The starting design is an antibody Fv that sits against a helical patch and an adjoining loop of its target, a DUF982 domain-containing protein.

Target sequence: MEVQSMLLNDVKWEKPVTISLQNGAPRIFNGVYEAFDFLQHEWPARGDRAHEQALRLCRASLMGDVAGEIARTAFVAASRQAHCLMEDKAEAPNTIAS

Starting design: VH: QVQLQESGPGLVKPSETLSLTCTVSGFSIKGKSWHWVRQAPGKGLEWLGVIFDEDLPSYNTPFTSRLTISVDTSKNQFSLKLSSVTAADTAVYYCARLRVSGVQHWGQGTLVTVSS VL: EIVLTQSPDFQSVTPKEKVTITCRASQSVSNNLHWYQQKPDQSPKLLIKHASELASGIPSRFSGSGSGTDFTLTINSLEAEDAATYYCQQQYSIPITFGQGTKLEIK

This is the structural model for those sequences.
Amino acid sequence: MEVQSMLLNDVKWEKPVTISLQNGAPRIFNGVYEAFDFLQHEWPARGDRAHEQALRLCRASLMGDVAGEIARTAFVAASRQAHCLMEDKAEAPNTIAS
Amino acid sequence: QVQLQESGPGLVKPSETLSLTCTVSGFSIKGKSWHWVRQAPGKGLEWLGVIFDEDLPSYNTPFTSRLTISVDTSKNQFSLKLSSVTAADTAVYYCARLRVSGVQHWGQGTLVTVSS
Amino acid sequence: EIVLTQSPDFQSVTPKEKVTITCRASQSVSNNLHWYQQKPDQSPKLLIKHASELASGIPSRFSGSGSGTDFTLTINSLEAEDAATYYCQQQYSIPITFGQGTKLEIK
Repeated sequence: MEVQSMLLNDVKWEKPVTISLQNGAPRIFNGVYEAFDFLQHEWPARGDRAHEQALRLCRASLMGDVAGEIARTAFVAASRQAHCLMEDKAEAPNTIAS
Repeated sequence: QVQLQESGPGLVKPSETLSLTCTVSGFSIKGKSWHWVRQAPGKGLEWLGVIFDEDLPSYNTPFTSRLTISVDTSKNQFSLKLSSVTAADTAVYYCARLRVSGVQHWGQGTLVTVSS
Repeated sequence: EIVLTQSPDFQSVTPKEKVTITCRASQSVSNNLHWYQQKPDQSPKLLIKHASELASGIPSRFSGSGSGTDFTLTINSLEAEDAATYYCQQQYSIPITFGQGTKLEIK
């Protein structure tokens, strides 16, 4: 019950996070619940410290202990360490007249 | 019903380590976040740091080299150690249960004086 | 680090009058801003959460408004027991920060 109530009140991010998966289209995360579920069930690398920290901070955010932006920062850090963060996709092609 | 209580020495010599413990009652400490805040006499509130989930700390920038926050789940306590103290560390120290909606519970505060 | 700047630092006020205290954040904190009251020799007390929600047990003469970078705490009809120091606090990002405080005294 409590977990489902938290899911109904998910913590959304102002700026989404985009991850590149090896065999698929980019995956977009709009909030903490989506990120937590991915970290828990679909994470592509072995669980390192950054992965564990992101799991714990995302869970803390869903429990109301940690702001969503703090969880987002941890998710981004874990994604960057796993080399699947698409940080440049949103800015580089359109911003730089390459 | 939740209560937080600071304890520890009220006087610490310069260059030594300030050590405080917060005892939490009415609520399990496990799996939650716990904060330390201080207030120098006549001054404002200063956040020192947090410990998430027993062993994931984050410290305010001026304290990253001197501050340790830890949890003892068996005693339902969390602690603060601040090394190499000076007179600038003289303050009332508060433990706090801080959530995204603000501080839900403060300890009563304990004055620690750094003096020879 | 997000710096919170309160104004004024100090105000001497007359009972029954309206008091306004401001808090400006150095960058957006959305609505993750809270207000506390602290009386001498006491722990702070939560007044307003998330910029505008009254905390439990707080009299309705207190109100908060704002979002982003500009926030206001209002006491609509000041009472003698409202003499205290008031702090804003953001929890949008770590490090968590407080404003420098606004001291209200009764004339």

All structures and binding outcomes here are computed, not measured. Numbering runs sequentially along each chain and follows no antibody convention.

Heavy-chain Ser33, Arg97 and Arg99 gather around Asp65 in the target's loop, with heavy-chain Val100 alongside. In CDR-H2, heavy-chain Asp53 and Asp55 pair with target Arg56, while heavy-chain Phe52 and Leu56 rest against target Leu57. Light-chain Tyr92 and Ile94 meet target Glu69 and Ile70, respectively. Each round alters the best design so far, called the incumbent.

For the light-chain Ala55Val variant, the predicted affinity holds steady. Neither alanine nor valine at this CDR-L2 position keeps any lasting contact with the target, so the extra bulk appears to have nothing to act on. The starting design remains the incumbent.

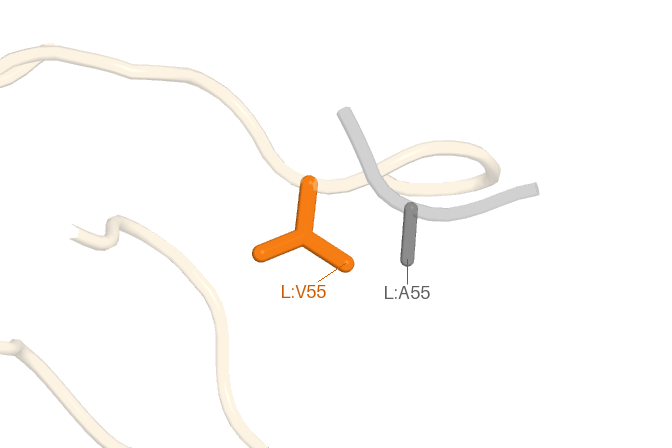
Light-chain Ala55Val, with the old side chain gray and the new one orange; target residues, blue in close-ups, are too distant to appear here. Dashes in these pictures mark polar contacts in a single prediction; only those that persist from model to model count as bonds in the text.

Checked computationally, heavy-chain Phe52Leu looks like a wash and is not kept. The phenylalanine lies against target Leu57 and Val66. Leucine keeps Leu57, trades Val66 for Ala60 and adds a backbone hydrogen bond to target Arg56. A smaller hydrophobic side chain seems able to cover this nonpolar patch about as well as the ring.

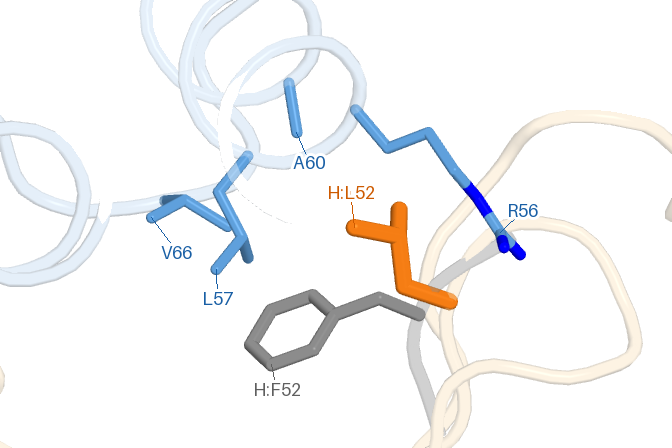
Heavy-chain Phe52Leu with target Arg56, Leu57, Ala60 and Val66.

If the binder takes on heavy-chain Leu98Tyr, its engagement with the target is expected to suffer. This CDR-H3 leucine only grazes target Asp65, and the tyrosine variant cannot be placed reliably, so contacts do not explain the loss. The ring may disturb a loop whose neighbouring residues reach the target. Leucine stays.

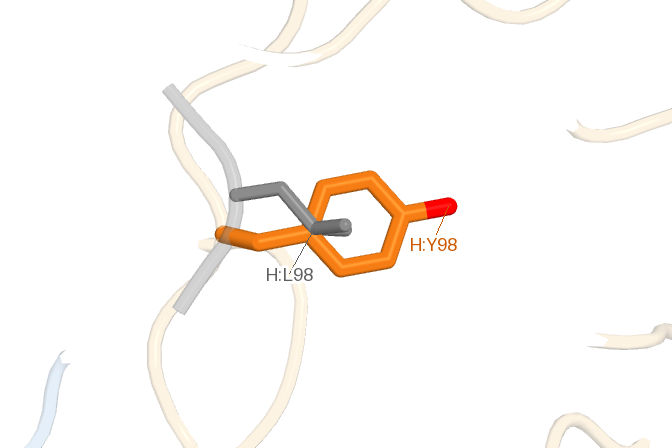
Heavy-chain Leu98Tyr, with no target residue near enough to draw.

Against the target, the heavy-chain Asp53Tyr variant is predicted to perform on par with the incumbent. Tyrosine gives up the aspartate's salt bridge to target Arg56, but lies along Arg56, Arg59 and Ala60 and hydrogen-bonds to the Ala60 backbone. The broader contact plausibly offsets the lost charge pairing. The change is not carried forward.

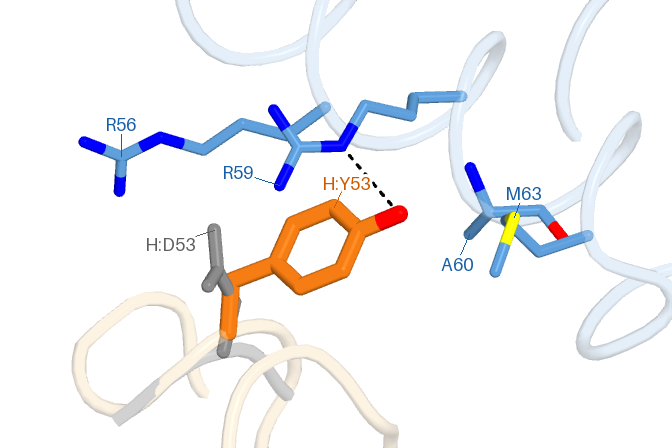
Heavy-chain Asp53Tyr with target Arg56, Arg59, Ala60 and Met63.

For the heavy-chain Ser33Tyr variant, the computed affinity declines sharply. This CDR-H1 serine sits against target Asp65 and hydrogen-bonds to it through both backbone and side chain. With tyrosine, no dependable bound arrangement emerges. The likely reason is that a large ring cannot fit where the small hydroxyl does, and serine is retained.

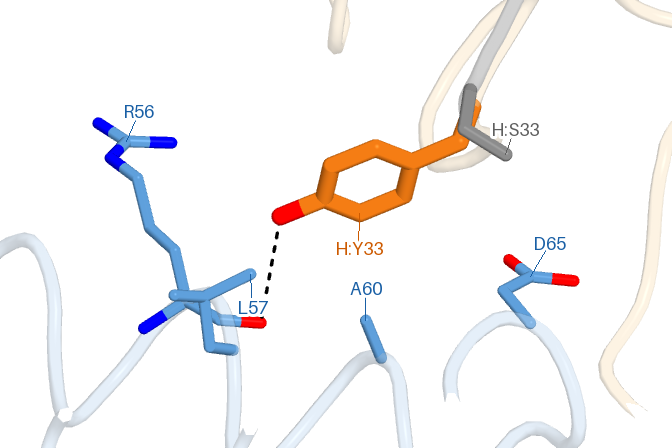
Heavy-chain Ser33Tyr with target Arg56, Leu57, Ala60 and Asp65.

In silico, heavy-chain Arg97Leu looks like a severe downgrade and is dropped. The arginine, in CDR-H3, forms a salt bridge with target Asp65, while the leucine variant's position on the target is uncertain. Leucine is shorter and uncharged, so it probably leaves the enclosed carboxylate short of a positive partner.

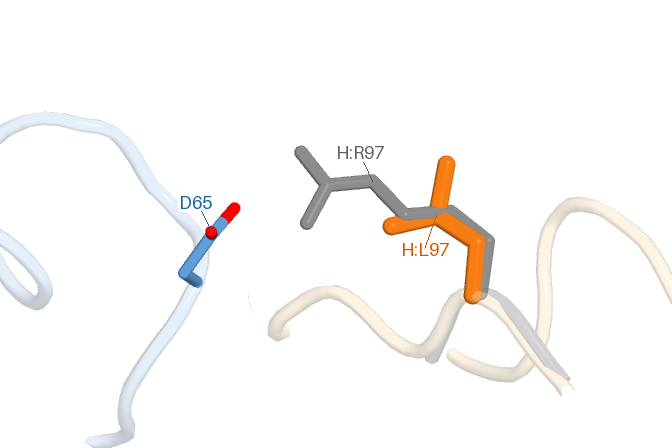
Heavy-chain Arg97Leu laid onto the earlier design's pose, with target Asp65.

If the binder takes on heavy-chain Asp53Glu, its engagement is predicted to be enhanced. Glutamate keeps the aspartate's packing and salt bridge with target Arg56, gains a backbone hydrogen bond to that residue, and also pairs with target Arg59. The extra methylene seems to bring the charge within reach of both arginines on the helix. This variant becomes the incumbent.

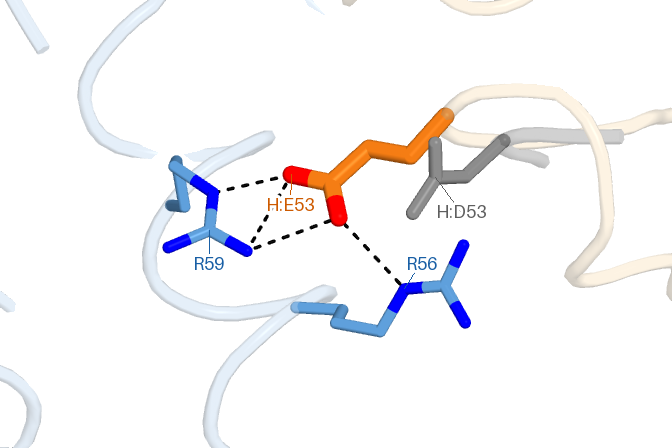
Heavy-chain Asp53Glu with target Arg56 and Arg59.

The light-chain Tyr92Phe variant performs about as well as the new incumbent in the model. Either ring at this CDR-L3 position leans on target Glu69, which suggests that the ring supplies the contact and the hydroxyl adds little. Tyrosine stays.

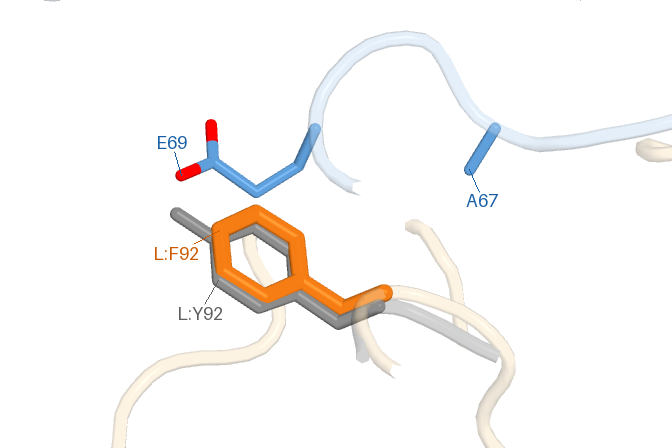
Light-chain Tyr92Phe with target Ala67 and Glu69.

For the heavy-chain Phe52Gly variant, the predicted affinity falls steeply. In the incumbent, the phenylalanine covers target Leu57, Ala60 and Val66; with glycine, the complex cannot be modelled with confidence. Since leucine is tolerated in an earlier round, the loss probably reflects missing hydrophobic bulk, perhaps along with a looser backbone. Phenylalanine is retained.

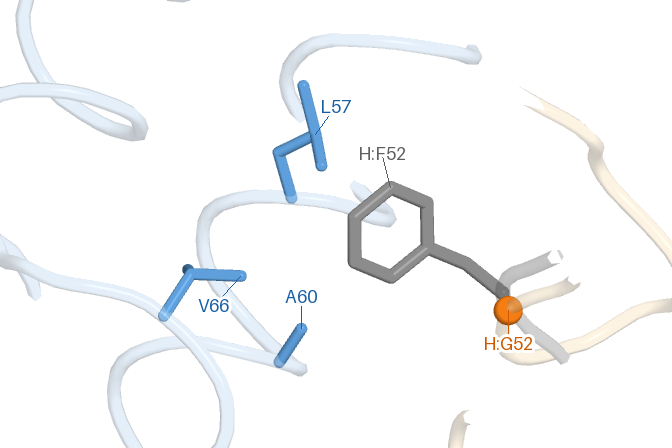
Heavy-chain Phe52Gly laid onto the earlier design's pose, with target Leu57, Ala60 and Val66.

Checked in the model, heavy-chain Glu53Val looks like a downgrade. Valine still touches target Arg56, but the backbone hydrogen bond and the salt bridges to Arg56 and Arg59 are gone. Unlike the tyrosine tried here, it offers no wider contact in exchange for the charge, which may account for the loss. Glutamate stays.

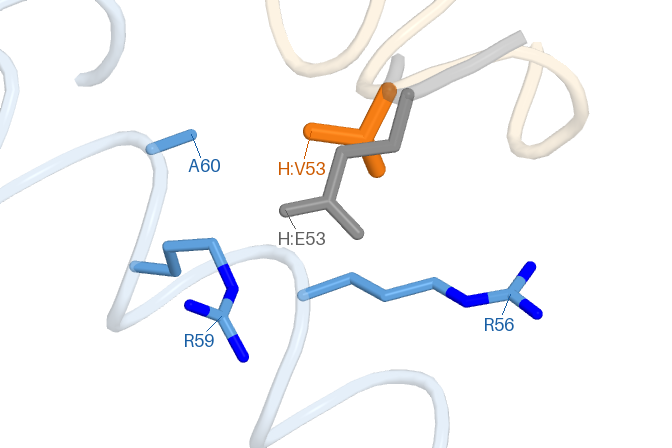
Heavy-chain Glu53Val with target Arg56, Arg59 and Ala60.

If the binder takes on heavy-chain Ser33Asn, its engagement is expected to be preserved. Asparagine remains against target Asp65 but lacks the serine's hydrogen bonds, and heavy-chain Arg99 no longer rests on target Gly64. These losses leave the even result unexplained, though asparagine is presumably easier to accommodate than tyrosine. The incumbent is unchanged.

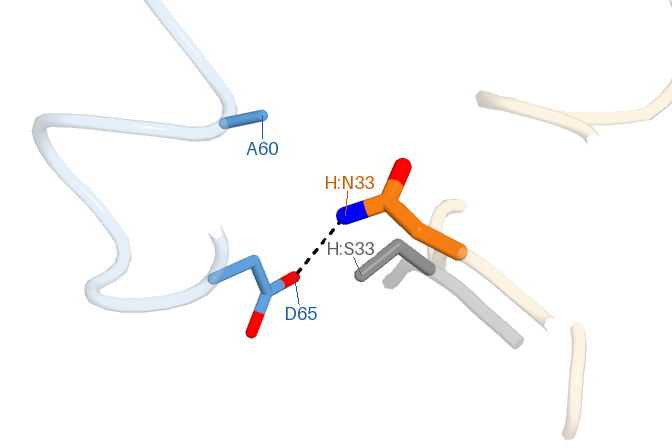
Heavy-chain Ser33Asn with target Ala60 and Asp65.

Against the target, the light-chain Ile94Phe variant is predicted to outperform the incumbent. Isoleucine at this CDR-L3 position touches only target Ile70, whereas phenylalanine reaches Val66 as well. The larger ring plausibly buries more of the nonpolar surface where the target's loop meets a helix. The change is carried forward alongside heavy-chain Asp53Glu.

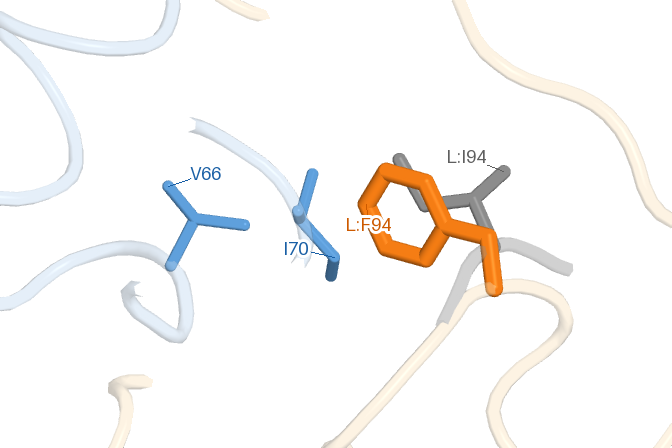
Light-chain Ile94Phe with target Val66 and Ile70.

For the heavy-chain Arg99Gly variant, the modelled affinity declines. The arginine hydrogen-bonds to the backbone of target Met63, lies over Gly64 and forms a salt bridge with Asp65. Glycine merely brushes Gly64 and Asp65, and heavy-chain Val100 loses its contact with target Ala67. The long, charged side chain seems to help seat CDR-H3 on the target's loop, and it stays.

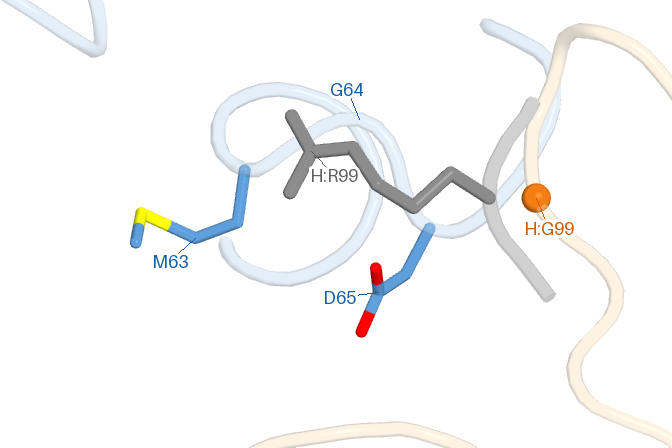
Heavy-chain Arg99Gly with target Met63, Gly64 and Asp65.

In silico, light-chain Ser30Arg looks like an even trade and is set aside. In the incumbent, this CDR-L1 serine hydrogen-bonds to target Glu14; arginine instead lies against that residue and forms a salt bridge. The cost of ordering and desolvating a long side chain may cancel the benefit of the charge pair.

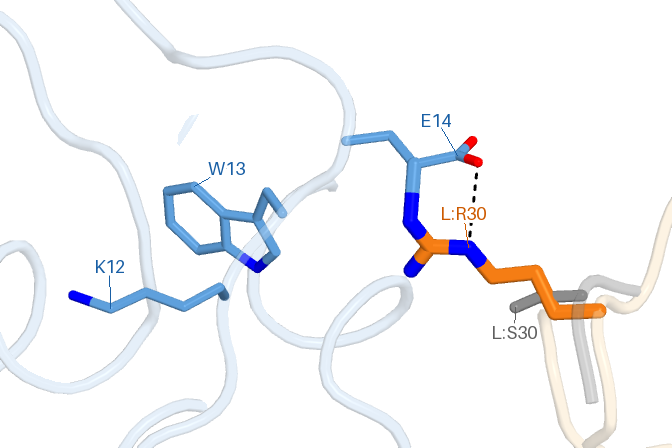
Light-chain Ser30Arg with target Lys12, Trp13 and Glu14.

If the binder takes on heavy-chain Ser58Phe, its engagement is predicted to strengthen. The serine, in CDR-H2, has no persistent contact with the target, while phenylalanine settles against target Gln53 and Leu57. The ring appears to extend the hydrophobic cover that heavy-chain Phe52 and Leu56 give this helix. The change joins the incumbent.

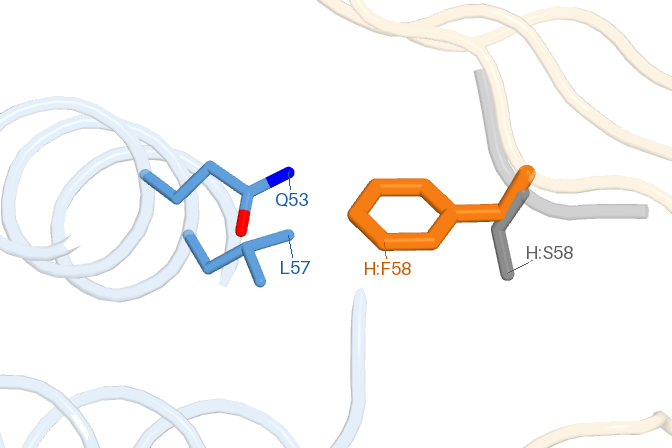
Heavy-chain Ser58Phe with target Gln53 and Leu57.

Tried again on this incumbent, heavy-chain Ser33Asn is predicted to perform worse. Asparagine touches and hydrogen-bonds to target Asp65 but lacks the serine's backbone bond. Heavy-chain Phe52 gains a backbone hydrogen bond to target Arg56, while heavy-chain Arg99 loses its packing against target Gly64 and light-chain Ser30 its bond to target Glu14. The earlier round with this change comes out even, so its cost may depend on the surrounding design. Serine stays.

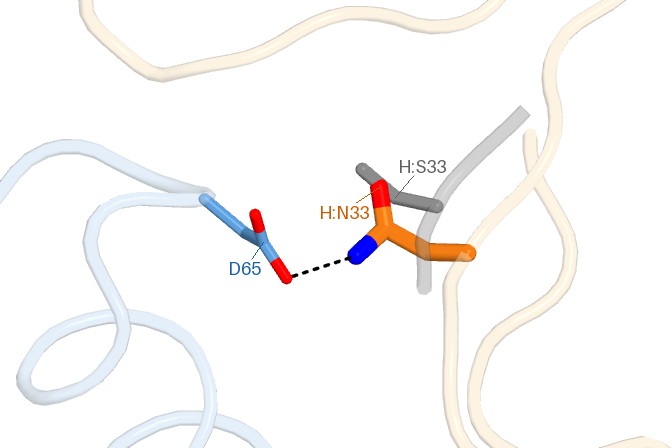
Heavy-chain Ser33Asn with target Asp65.

The best design overall carries heavy-chain Asp53Glu + heavy-chain Ser58Phe + light-chain Ile94Phe. Its predicted binding is far better than the starting design's, and its interface is modelled with confidence. In this final model, light-chain Phe94 touches target Ile70 alone, so its earlier reach to Val66 is an uncertain explanation for its benefit.

Final design: VH: QVQLQESGPGLVKPSETLSLTCTVSGFSIKGKSWHWVRQAPGKGLEWLGVIFEEDLPFYNTPFTSRLTISVDTSKNQFSLKLSSVTAADTAVYYCARLRVSGVQHWGQGTLVTVSS VL: EIVLTQSPDFQSVTPKEKVTITCRASQSVSNNLHWYQQKPDQSPKLLIKHASELASGIPSRFSGSGSGTDFTLTINSLEAEDAATYYCQQQYSFPITFGQGTKLEIK

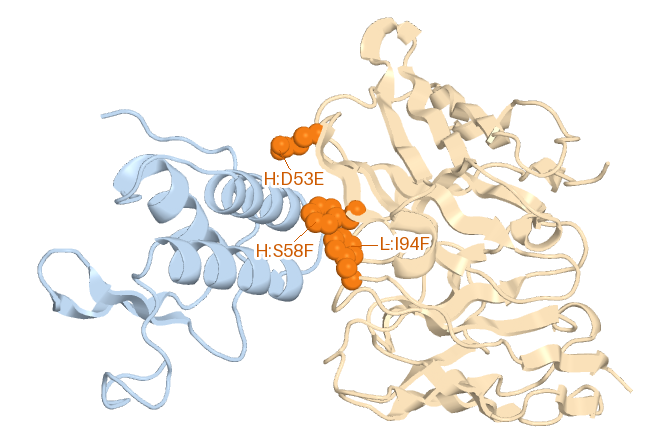
The whole final complex, with the target pale blue, the binder pale orange and the side chains that differ from the start as orange spheres.

The predictions favor a binder that surrounds target Asp65 with a small hydrogen-bonding residue at heavy-chain position 33 and arginines at heavy-chain 97 and 99. Beside them, heavy-chain Val100, never varied, bonds backbone to backbone with target Gly64. Facing target Arg56 and Arg59, glutamate is the best residue tried at heavy-chain 53, with heavy-chain Asp55 also pairing with Arg56. The target's nonpolar surface, formed by Leu57, Ala60, Val66 and Ile70, calls for hydrophobic bulk: phenylalanine or leucine at heavy-chain 52, and phenylalanine at heavy-chain 58 and light-chain 94.

The predictions weigh most heavily against tyrosine at heavy-chain 33, glycine at 52 and leucine at 97. They also disfavor valine at heavy-chain 53, tyrosine at 98 and glycine at 99, while asparagine at 33 is neutral at best. The changes tried at light-chain 30, 55 and 92 make little predicted difference, so the priorities are a close polar fit around target Asp65, an acid long enough to reach both helical arginines, and cover for the nonpolar surface beside them.